Side-chain changes in a nanobody against a staphylococcal DUF6978 protein

The target was a DUF6978 family protein from Staphylococcus, or possibly one domain of it.

Target sequence: MCKEILTQYNIQLEEKCKGTINITATNSEKSFVLSYFVRPGKVSLNFRETEFNICLIRINLNNGFHKNSNNEIIRGNRIKIFSEEEYLRKNDGSTYMRAYALPYKIFEDNSDFVNQLFALLEYTKKRHNDNINVETNLFF

Starting nanobody: EVQLVESGGGLVQAGESLRLSCAASGSTSLILKMGWYRQPPGKQREGVAAITKDGTISYAESVKGRFAISKANAKNTVYLQMNSLRPEDTAVYYCKVRRPIDDYWGQGTQVTVSS

This is the structural model for those sequences.
């Protein structure tokens, strides 16, 4: 399953459904890594900038939770996005993500790893005024 | 949002020195790296020097030993000391600030080195 669906992006998934995808922007010096981990009842997708290893987007499909700086608890399937506001409000020098319950924008609330992976790849391809300004092309 | 103010450019003779400065203001708490790029006449913009939040420094090979980058953390300011200037160092010099998602560029300051 994982291999066949990603061939259109010239990406080969590992058979154990755990691995990384290198992503480079055509018109930028920035590079990114998408890490994924899939097993029954637990899906994790992580999109980060590689120079400073800053996580920009994380998708968790599991029974876990995240407490935002406003004390809101987001439980279950969720997306976490880099947030300067969270960094400033927490003021601990290390917390910089805000969680949102799924569904969120193009990310549906389901446990389908492939759909979430495609949504994440699509989301990172385009500029988004309210979230992340990333230009990406898959490894040339 | 970050604003960058560059200063220190000008016209000098070959072999002389200049010191550029770039002061950042606004949303400066998440600056990861500050540095200098230059665009020579008719050429593409190229990296010159950079310094990271933790103090790691990098230089373009063409300026090693002649240029020195430094920072004043309390002022969110980066400096480029340019010694032994050559005519080929003539360019518009741009300050750049890198943050986790967004980057900011200065307006540029002209450096002209005459023979």
């Amino acid at each position: 399953m994982c291999k066949e669906i990603l061939t259109q992006y010239n990406i080969q998934l590992e058979e154990k459904c755990k691995g990384t995808i290198n992503i480079t922007a055509t018109n930028s010096e920035k590079s990114f890594v998408l890490s994924y981990f899939v097993r029954p009842g637990k899906v994790s997708l992580n999109f980060r900038e590689t120079e400073f290893n800053i996580c920009l987007i994380r998708i968790n499909l599991n029974n876990g939770f995240h407490k935002n700086s406003n004390n809101e608890i987001i439980r279950g399937n969720r997306i976490k996005i880099f947030s300067e506001e969270e960094y400033l409000r927490k003021n601990d020098g290390s917390t910089y993500m805000r969680a949102y319950a799924l569904p969120y924008k193009i990310f549906e609330d389901n446990s389908d790893f492939v759909n979430q992976l495609f949504a994440l790849l699509e989301y990172t391809k385009k500029r988004h005024n309210d979230n992340i300004n990333v230009e990406t092309n898959l490894f040339f | 949002e970050v604003q960058l103010v560059e200063s220190g450019g000008g016209l000098v003779q070959a072999g002389e020195s200049l010191r550029l400065s770039c002061a950042a203001s606004g949303s400066t708490s998440l600056i990861l790296k500050m540095g200098w790029y230059r665009q020579p006449p008719g050429k593409q913009r190229e990296g010159v020097a950079a310094i990271t939040k933790d103090g790691t420094i990098s230089y373009a090979e063409s300026v090693k030993g002649r240029f020195a980058i430094s920072k004043a953390n309390a002022k969110n300011t980066v400096y480029l000391q340019m010694n032994s200037l050559r005519p080929e160092d003539t360019a518009v010099y741009y300050c750049k600030v890198r943050r986790p998602i967004d980057d900011y560029w200065g307006q540029g300051t002209q450096v002209t080195v005459s023979s």

The site on the target combined a greasy patch (Ile54, Leu56, Phe82, Tyr87, Leu88 and Tyr96) with a charged region around Glu29, Lys30, Glu49 and Glu51. The target's Phe52 offered an aromatic ring in a loop, and its Glu84 a negative charge on a helix. The nanobody approached mainly through its CDR1 and CDR3 loops. Numbering ran sequentially along each chain, without an antibody scheme.

All structures and outcomes here were computed, and no binding was measured at the bench. Each variant was made from the current lead, initially the starting nanobody, and compared with it. Every change was in the nanobody.

Changing aspartate 102 to serine and aspartate 103 to threonine gave a variant that scored far below the starting design. Asp102 had no stable partner, but Asp103 had formed a salt bridge with the target's Lys30. The variant could not be placed reliably on the target. Losing that charge pair was a plausible cause, though the two changes were not separated.

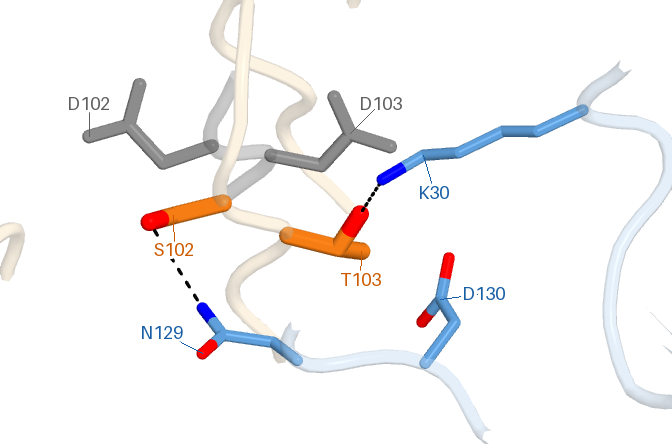
Aspartate 102 to serine and aspartate 103 to threonine, with old side chains in gray, new ones in orange and the target's Lys30, Asn129 and Asp130 in blue. The close-ups each come from a single predicted structure, whose polar contacts are dashed; some don't hold up in repeat predictions, and the text doesn't count them.

Lysine 33 to tyrosine, in CDR1, was predicted to be severely damaging. The lysine had paired its charge with the target's Glu51 while lying against the target's Phe52. With tyrosine, no dependable binding arrangement emerged, suggesting that a neutral ring could not replace a flexible, positive side chain.

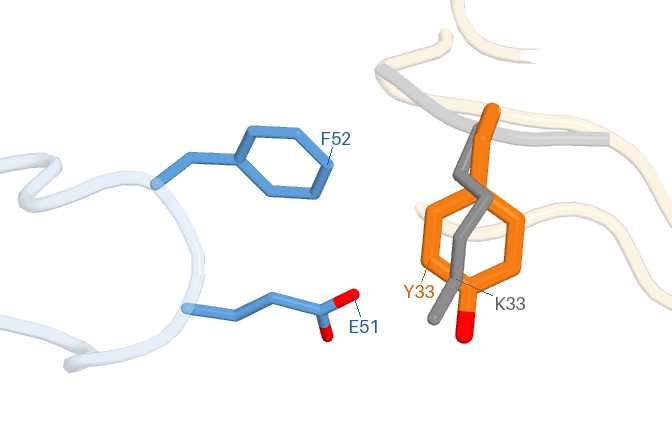
Lysine 33 to tyrosine, shown with the target's Glu51 and Phe52.

The variant combining leucine 32 to isoleucine with isoleucine 101 to alanine underperformed in silico. Position 32 still touched the target's Phe52. Ile101, however, had contacted the target's Leu56 and Phe82 and made a backbone hydrogen bond to its Lys30, and alanine kept only the Leu56 contact. The nanobody's Arg98 also lost its salt bridge to the target's Glu49. The contacts pointed toward CDR3, without clearing the change at 32.

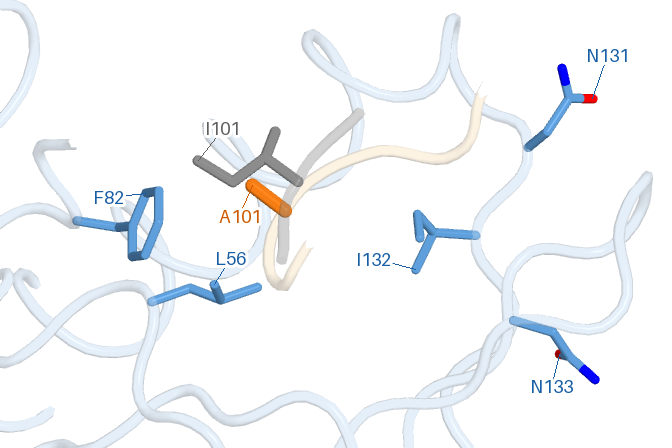
Isoleucine 101 to alanine, with the target's Leu56, Phe82, Asn131, Ile132 and Asn133.

Leucine 30 to asparagine was computed to be unfavorable. This CDR1 leucine had rested against the target's Phe82, Glu84 and Tyr87, whereas asparagine reached only Tyr87. A polar amide was probably a poor match for this largely hydrophobic surface.

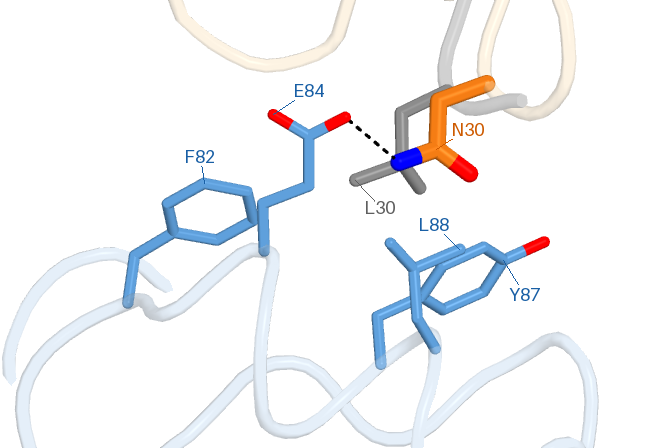
Leucine 30 to asparagine beside the target's Phe82, Glu84, Tyr87 and Leu88.

Proline 100 to alanine, together with aspartate 103 to glycine, was far inferior by the score. The proline had sat against the target's Ile54 and Phe82, and the aspartate had paired with its Lys30. The variant's position on the target was uncertain. Removing a proline and adding a glycine both tend to loosen a backbone, so CDR3 may have lost shape as well as contacts.

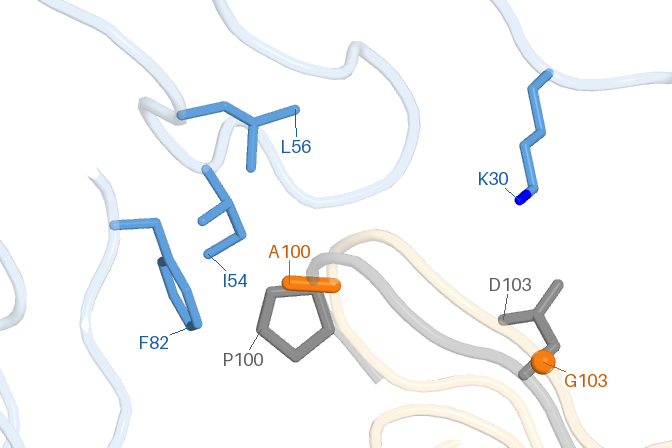
Proline 100 to alanine and aspartate 103 to glycine, with the target's Lys30, Ile54, Leu56 and Phe82.

With leucine 32 to aspartate and arginine 99 to leucine, the design scored far below the current lead. Leu32 had leaned on the target's Phe52, and Arg99 had formed a salt bridge with its Glu84. No trustworthy complex was predicted. Either mismatch, an acid beside an aromatic ring or a hydrocarbon beside an acid, could have been responsible.

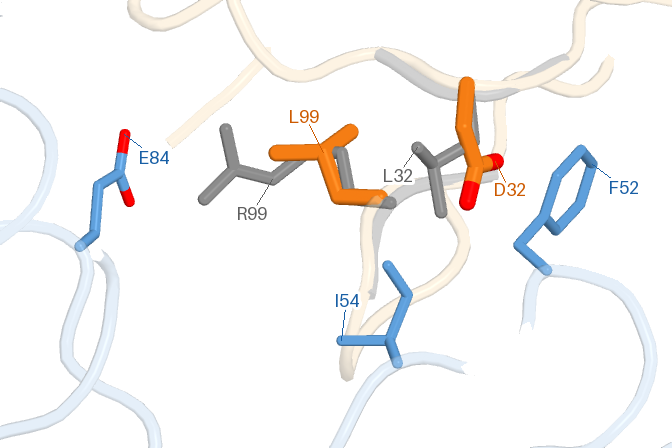
Leucine 32 to aspartate and arginine 99 to leucine, laid onto the earlier design's pose, with the target's Phe52, Ile54 and Glu84.

Leucine 30 to tryptophan was predicted to be advantageous. The tryptophan kept the leucine's contacts with the target's Phe82, Glu84 and Tyr87 and extended to its Ile54 and Tyr96. The broad indole ring apparently covered hydrophobic surface that leucine had left open. This variant became the current lead.

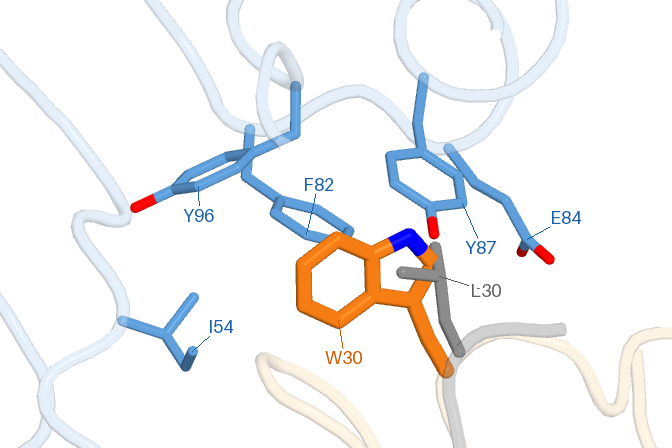
Leucine 30 to tryptophan among the target's Ile54, Phe82, Glu84, Tyr87 and Tyr96.

Arginine 98 to glutamate, paired with proline 100 to tyrosine, underperformed badly in silico. Arg98 had bridged to the target's Glu49 and Glu51, though it also lay close to the like charge of the target's Lys30. The variant found no convincing placement. Glutamate may have been repelled by those acids, and tyrosine may have been too bulky for the proline's place against the target's Ile54 and Phe82.

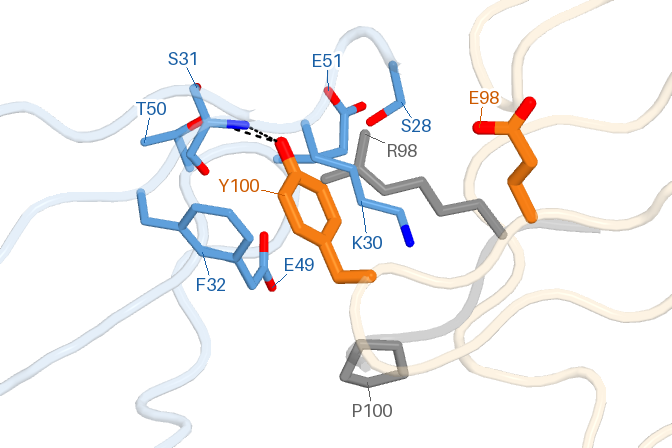
Arginine 98 to glutamate and proline 100 to tyrosine, with target residues including Lys30, Glu49 and Glu51.

Lysine 33 to histidine with proline 100 to phenylalanine was computed to be highly unfavorable. Lys33 had paired with the target's Glu51, Pro100 had touched its Ile54 and Phe82, and the new complex was too uncertain to interpret. Histidine is shorter than lysine and mostly neutral, while phenylalanine lacks proline's backbone constraint, so either could have contributed.

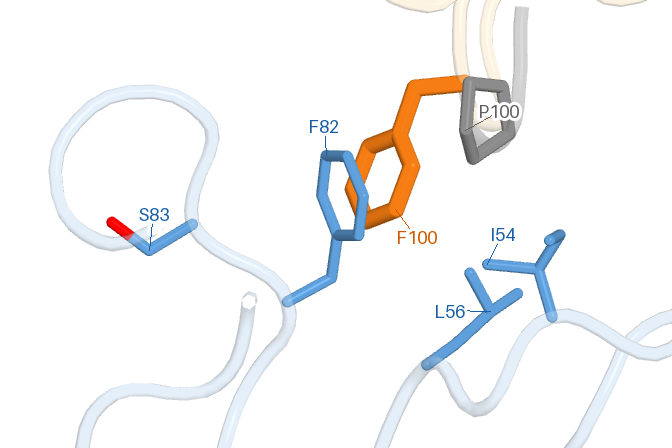
Proline 100 to phenylalanine, laid onto the earlier design's pose, with the target's Ile54, Leu56, Phe82 and Ser83.

The variant with serine 29 to asparagine and aspartate 103 to glutamate was inferior by the score. The serine's hydrogen bond to the target's Glu84 gave way to glancing contact, as did the aspartate's salt bridge to the target's Lys30. Hydrogen bonds from the nanobody's Tyr37 to the target's Glu29, and from its Ile101 backbone to the target's Lys30, also disappeared. Glutamate preserved the charge, so side-chain length may have mattered too.

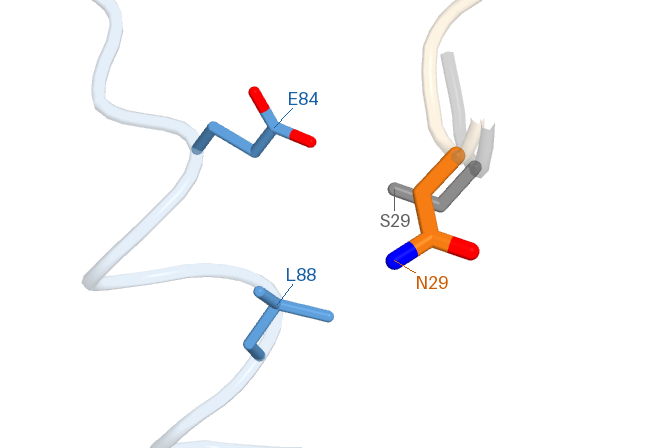
Serine 29 to asparagine near the target's Glu84 and Leu88.

Changing aspartate 102 to lysine and aspartate 103 to valine was predicted to be very damaging. Position 102 went from grazing the target's Lys30 to grazing its Asp130 and Ile132. Val103 found no lasting partner in place of the salt bridge to the target's Lys30. Swapping two negative charges for one positive charge probably made this stretch a poor neighbor for that lysine.

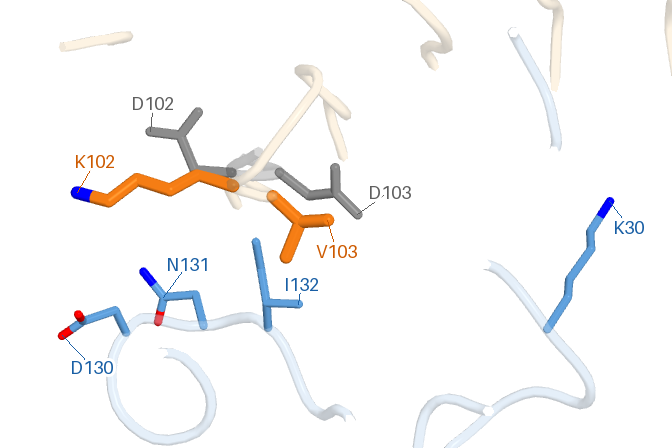
Aspartate 102 to lysine and aspartate 103 to valine, with the target's Lys30, Asp130, Asn131 and Ile132.

Arginine 98 to tyrosine, combined with arginine 99 to lysine, outperformed the current lead in silico. Tyr98 gave up the salt bridges to the target's Glu49 and Glu51 and only brushed its Glu29. Lys99 kept the bridge to the target's Glu84 and gained a backbone hydrogen bond to its Lys30, while the nanobody's Ile101 lost one. The contacts did not readily explain the gain, although removing a positive charge near the target's Lys30 may have helped. Both changes were carried forward.

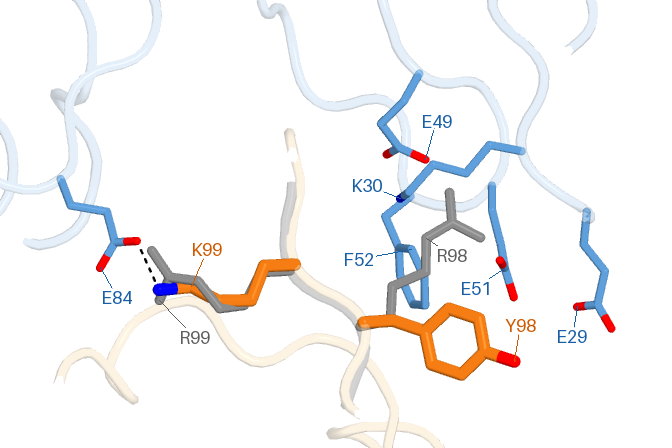
Arginine 98 to tyrosine and arginine 99 to lysine, with the target's Glu29, Lys30, Glu49, Glu51, Phe52 and Glu84.

Aspartate 102 to asparagine was predicted to be tolerated, scoring about level with the current lead. The aspartate had no steady partner, and the asparagine only skimmed the target's Lys30, Arg127 and His128. A new backbone hydrogen bond from the nanobody's Ile101 to the target's His128 brought no clear benefit. The charge at 102 seemed dispensable, and the current lead stayed as it was.

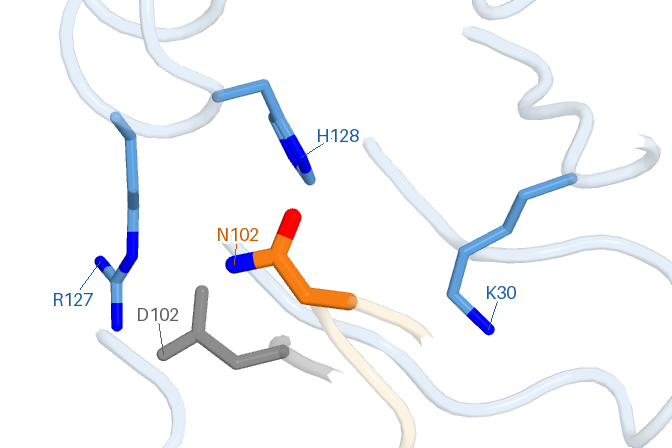
Aspartate 102 to asparagine near the target's Lys30, Arg127 and His128.

Tryptophan 30 to phenylalanine with isoleucine 101 to threonine was computed to be roughly neutral. Phenylalanine reached the same target residues as tryptophan, suggesting that either ring could cover the patch. Position 101 shifted from the target's Phe82 to its Leu56, and the nanobody's Ser29 and Leu32 picked up some packing. The pair was not adopted.

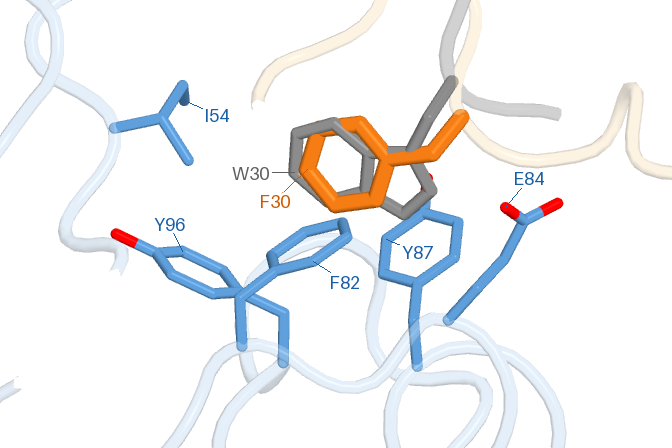
Tryptophan 30 to phenylalanine among the target's Ile54, Phe82, Glu84, Tyr87 and Tyr96.

Isoleucine 101 to threonine together with aspartate 102 to asparagine was superior by the score. Threonine, branched like isoleucine, kept the contact with the target's Phe82, and Asn102 lightly touched its Lys30. The clearer gains lay elsewhere: the nanobody's Tyr98 now lay against and hydrogen bonded to the target's Lys30, and its Lys33 met the target's Phe52. Since Asn102 alone had been neutral, threonine seemed to contribute in this pairing, perhaps by letting the loop settle differently. This became the current lead.

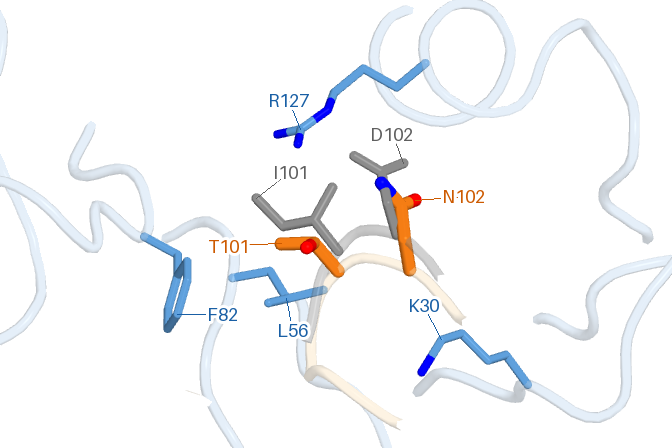
Isoleucine 101 to threonine and aspartate 102 to asparagine, with the target's Lys30, Leu56, Phe82 and Arg127.

Aspartate 103 to phenylalanine scored below the current lead. The ring still lay against the target's Lys30 but could not form the salt bridge, and the nanobody's Tyr98 lost its packing against the target's Glu49. Made alone, this change gave the most direct evidence that packing could not substitute for the aspartate's charge.

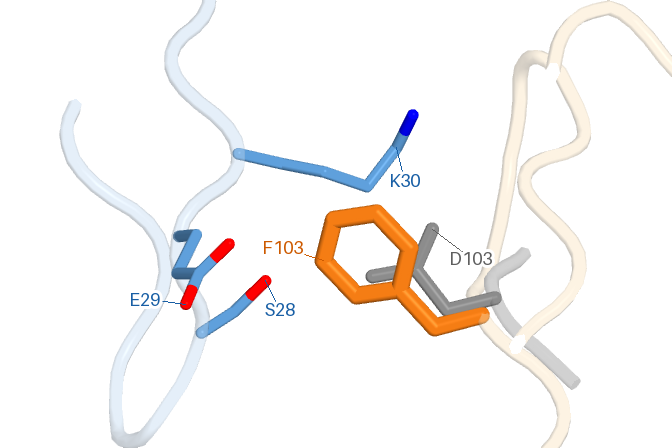
Aspartate 103 to phenylalanine beside the target's Ser28, Glu29 and Lys30.

Tyrosine 98 to phenylalanine with aspartate 103 to asparagine was predicted to be damaging. Tyr98 had hydrogen bonded to the target's Lys30 and Glu49 and nestled against its Glu51 and Phe52. Lacking the hydroxyl, phenylalanine only grazed the latter two. Asn103 traded the salt bridge for hydrogen bonds to the target's Lys30 and Ser28 backbone, while the nanobody's Tyr37, Thr52 and Thr101 lost contacts. The missing hydroxyl, the missing charge or both could have been at fault.

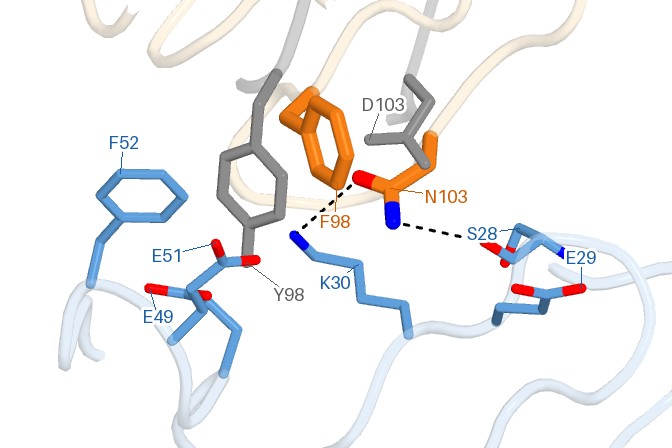
Tyrosine 98 to phenylalanine and aspartate 103 to asparagine, with the target's Ser28, Glu29, Lys30, Glu49, Glu51 and Phe52.

Tryptophan 30 to valine was far inferior by the score. Valine kept contact with the target's Phe82 and Tyr87 but lost its Ile54, Glu84 and Tyr96. Being hydrophobic was apparently not enough without the size to span the patch.

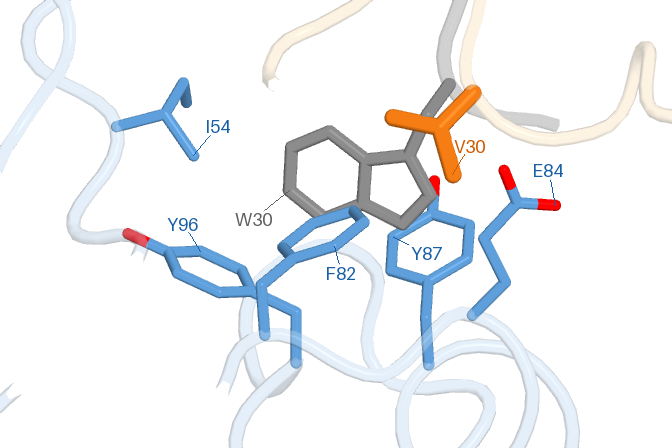
Tryptophan 30 to valine, with the target's Ile54, Phe82, Glu84, Tyr87 and Tyr96.

The best design overall carried Trp30, Tyr98, Lys99, Thr101 and Asn102. It scored far above the starting nanobody, and its predicted interface was moderately confident.

Final nanobody: EVQLVESGGGLVQAGESLRLSCAASGSTSWILKMGWYRQPPGKQREGVAAITKDGTISYAESVKGRFAISKANAKNTVYLQMNSLRPEDTAVYYCKVYKPTNDYWGQGTQVTVSS

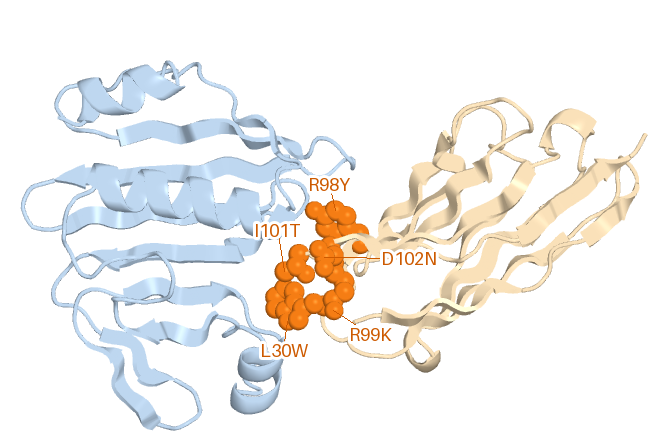
The whole final complex, with the target in pale blue, the nanobody in pale orange and the side chains that differ from the start as orange spheres.

Against this target, the predictions favored a large aromatic side chain at nanobody position 30, covering the target's Ile54, Phe82, Tyr87 and Tyr96. Pro100 and Thr101 met the same patch, and Leu32 and Thr52 rested on the target's Phe52. Every variant that replaced Pro100 fared much worse, though each carried a second change.

Around those contacts, the predictions favored matched polar partners: Lys33 for the target's Glu51, Ser29 and a positive residue at 99 for its Glu84, Tyr37 for its Glu29, and Asp103 for its Lys30. Position 98 suited a tyrosine able to hydrogen bond to the target's Lys30 and Glu49, while position 102 accepted a neutral asparagine. The choices to avoid, by these predictions, were a small or polar residue at 30, a ring in place of Lys33 and any tested replacement of Asp103. On weaker evidence from paired changes, so were an acid at 32 or 98 and the loss of proline at 100.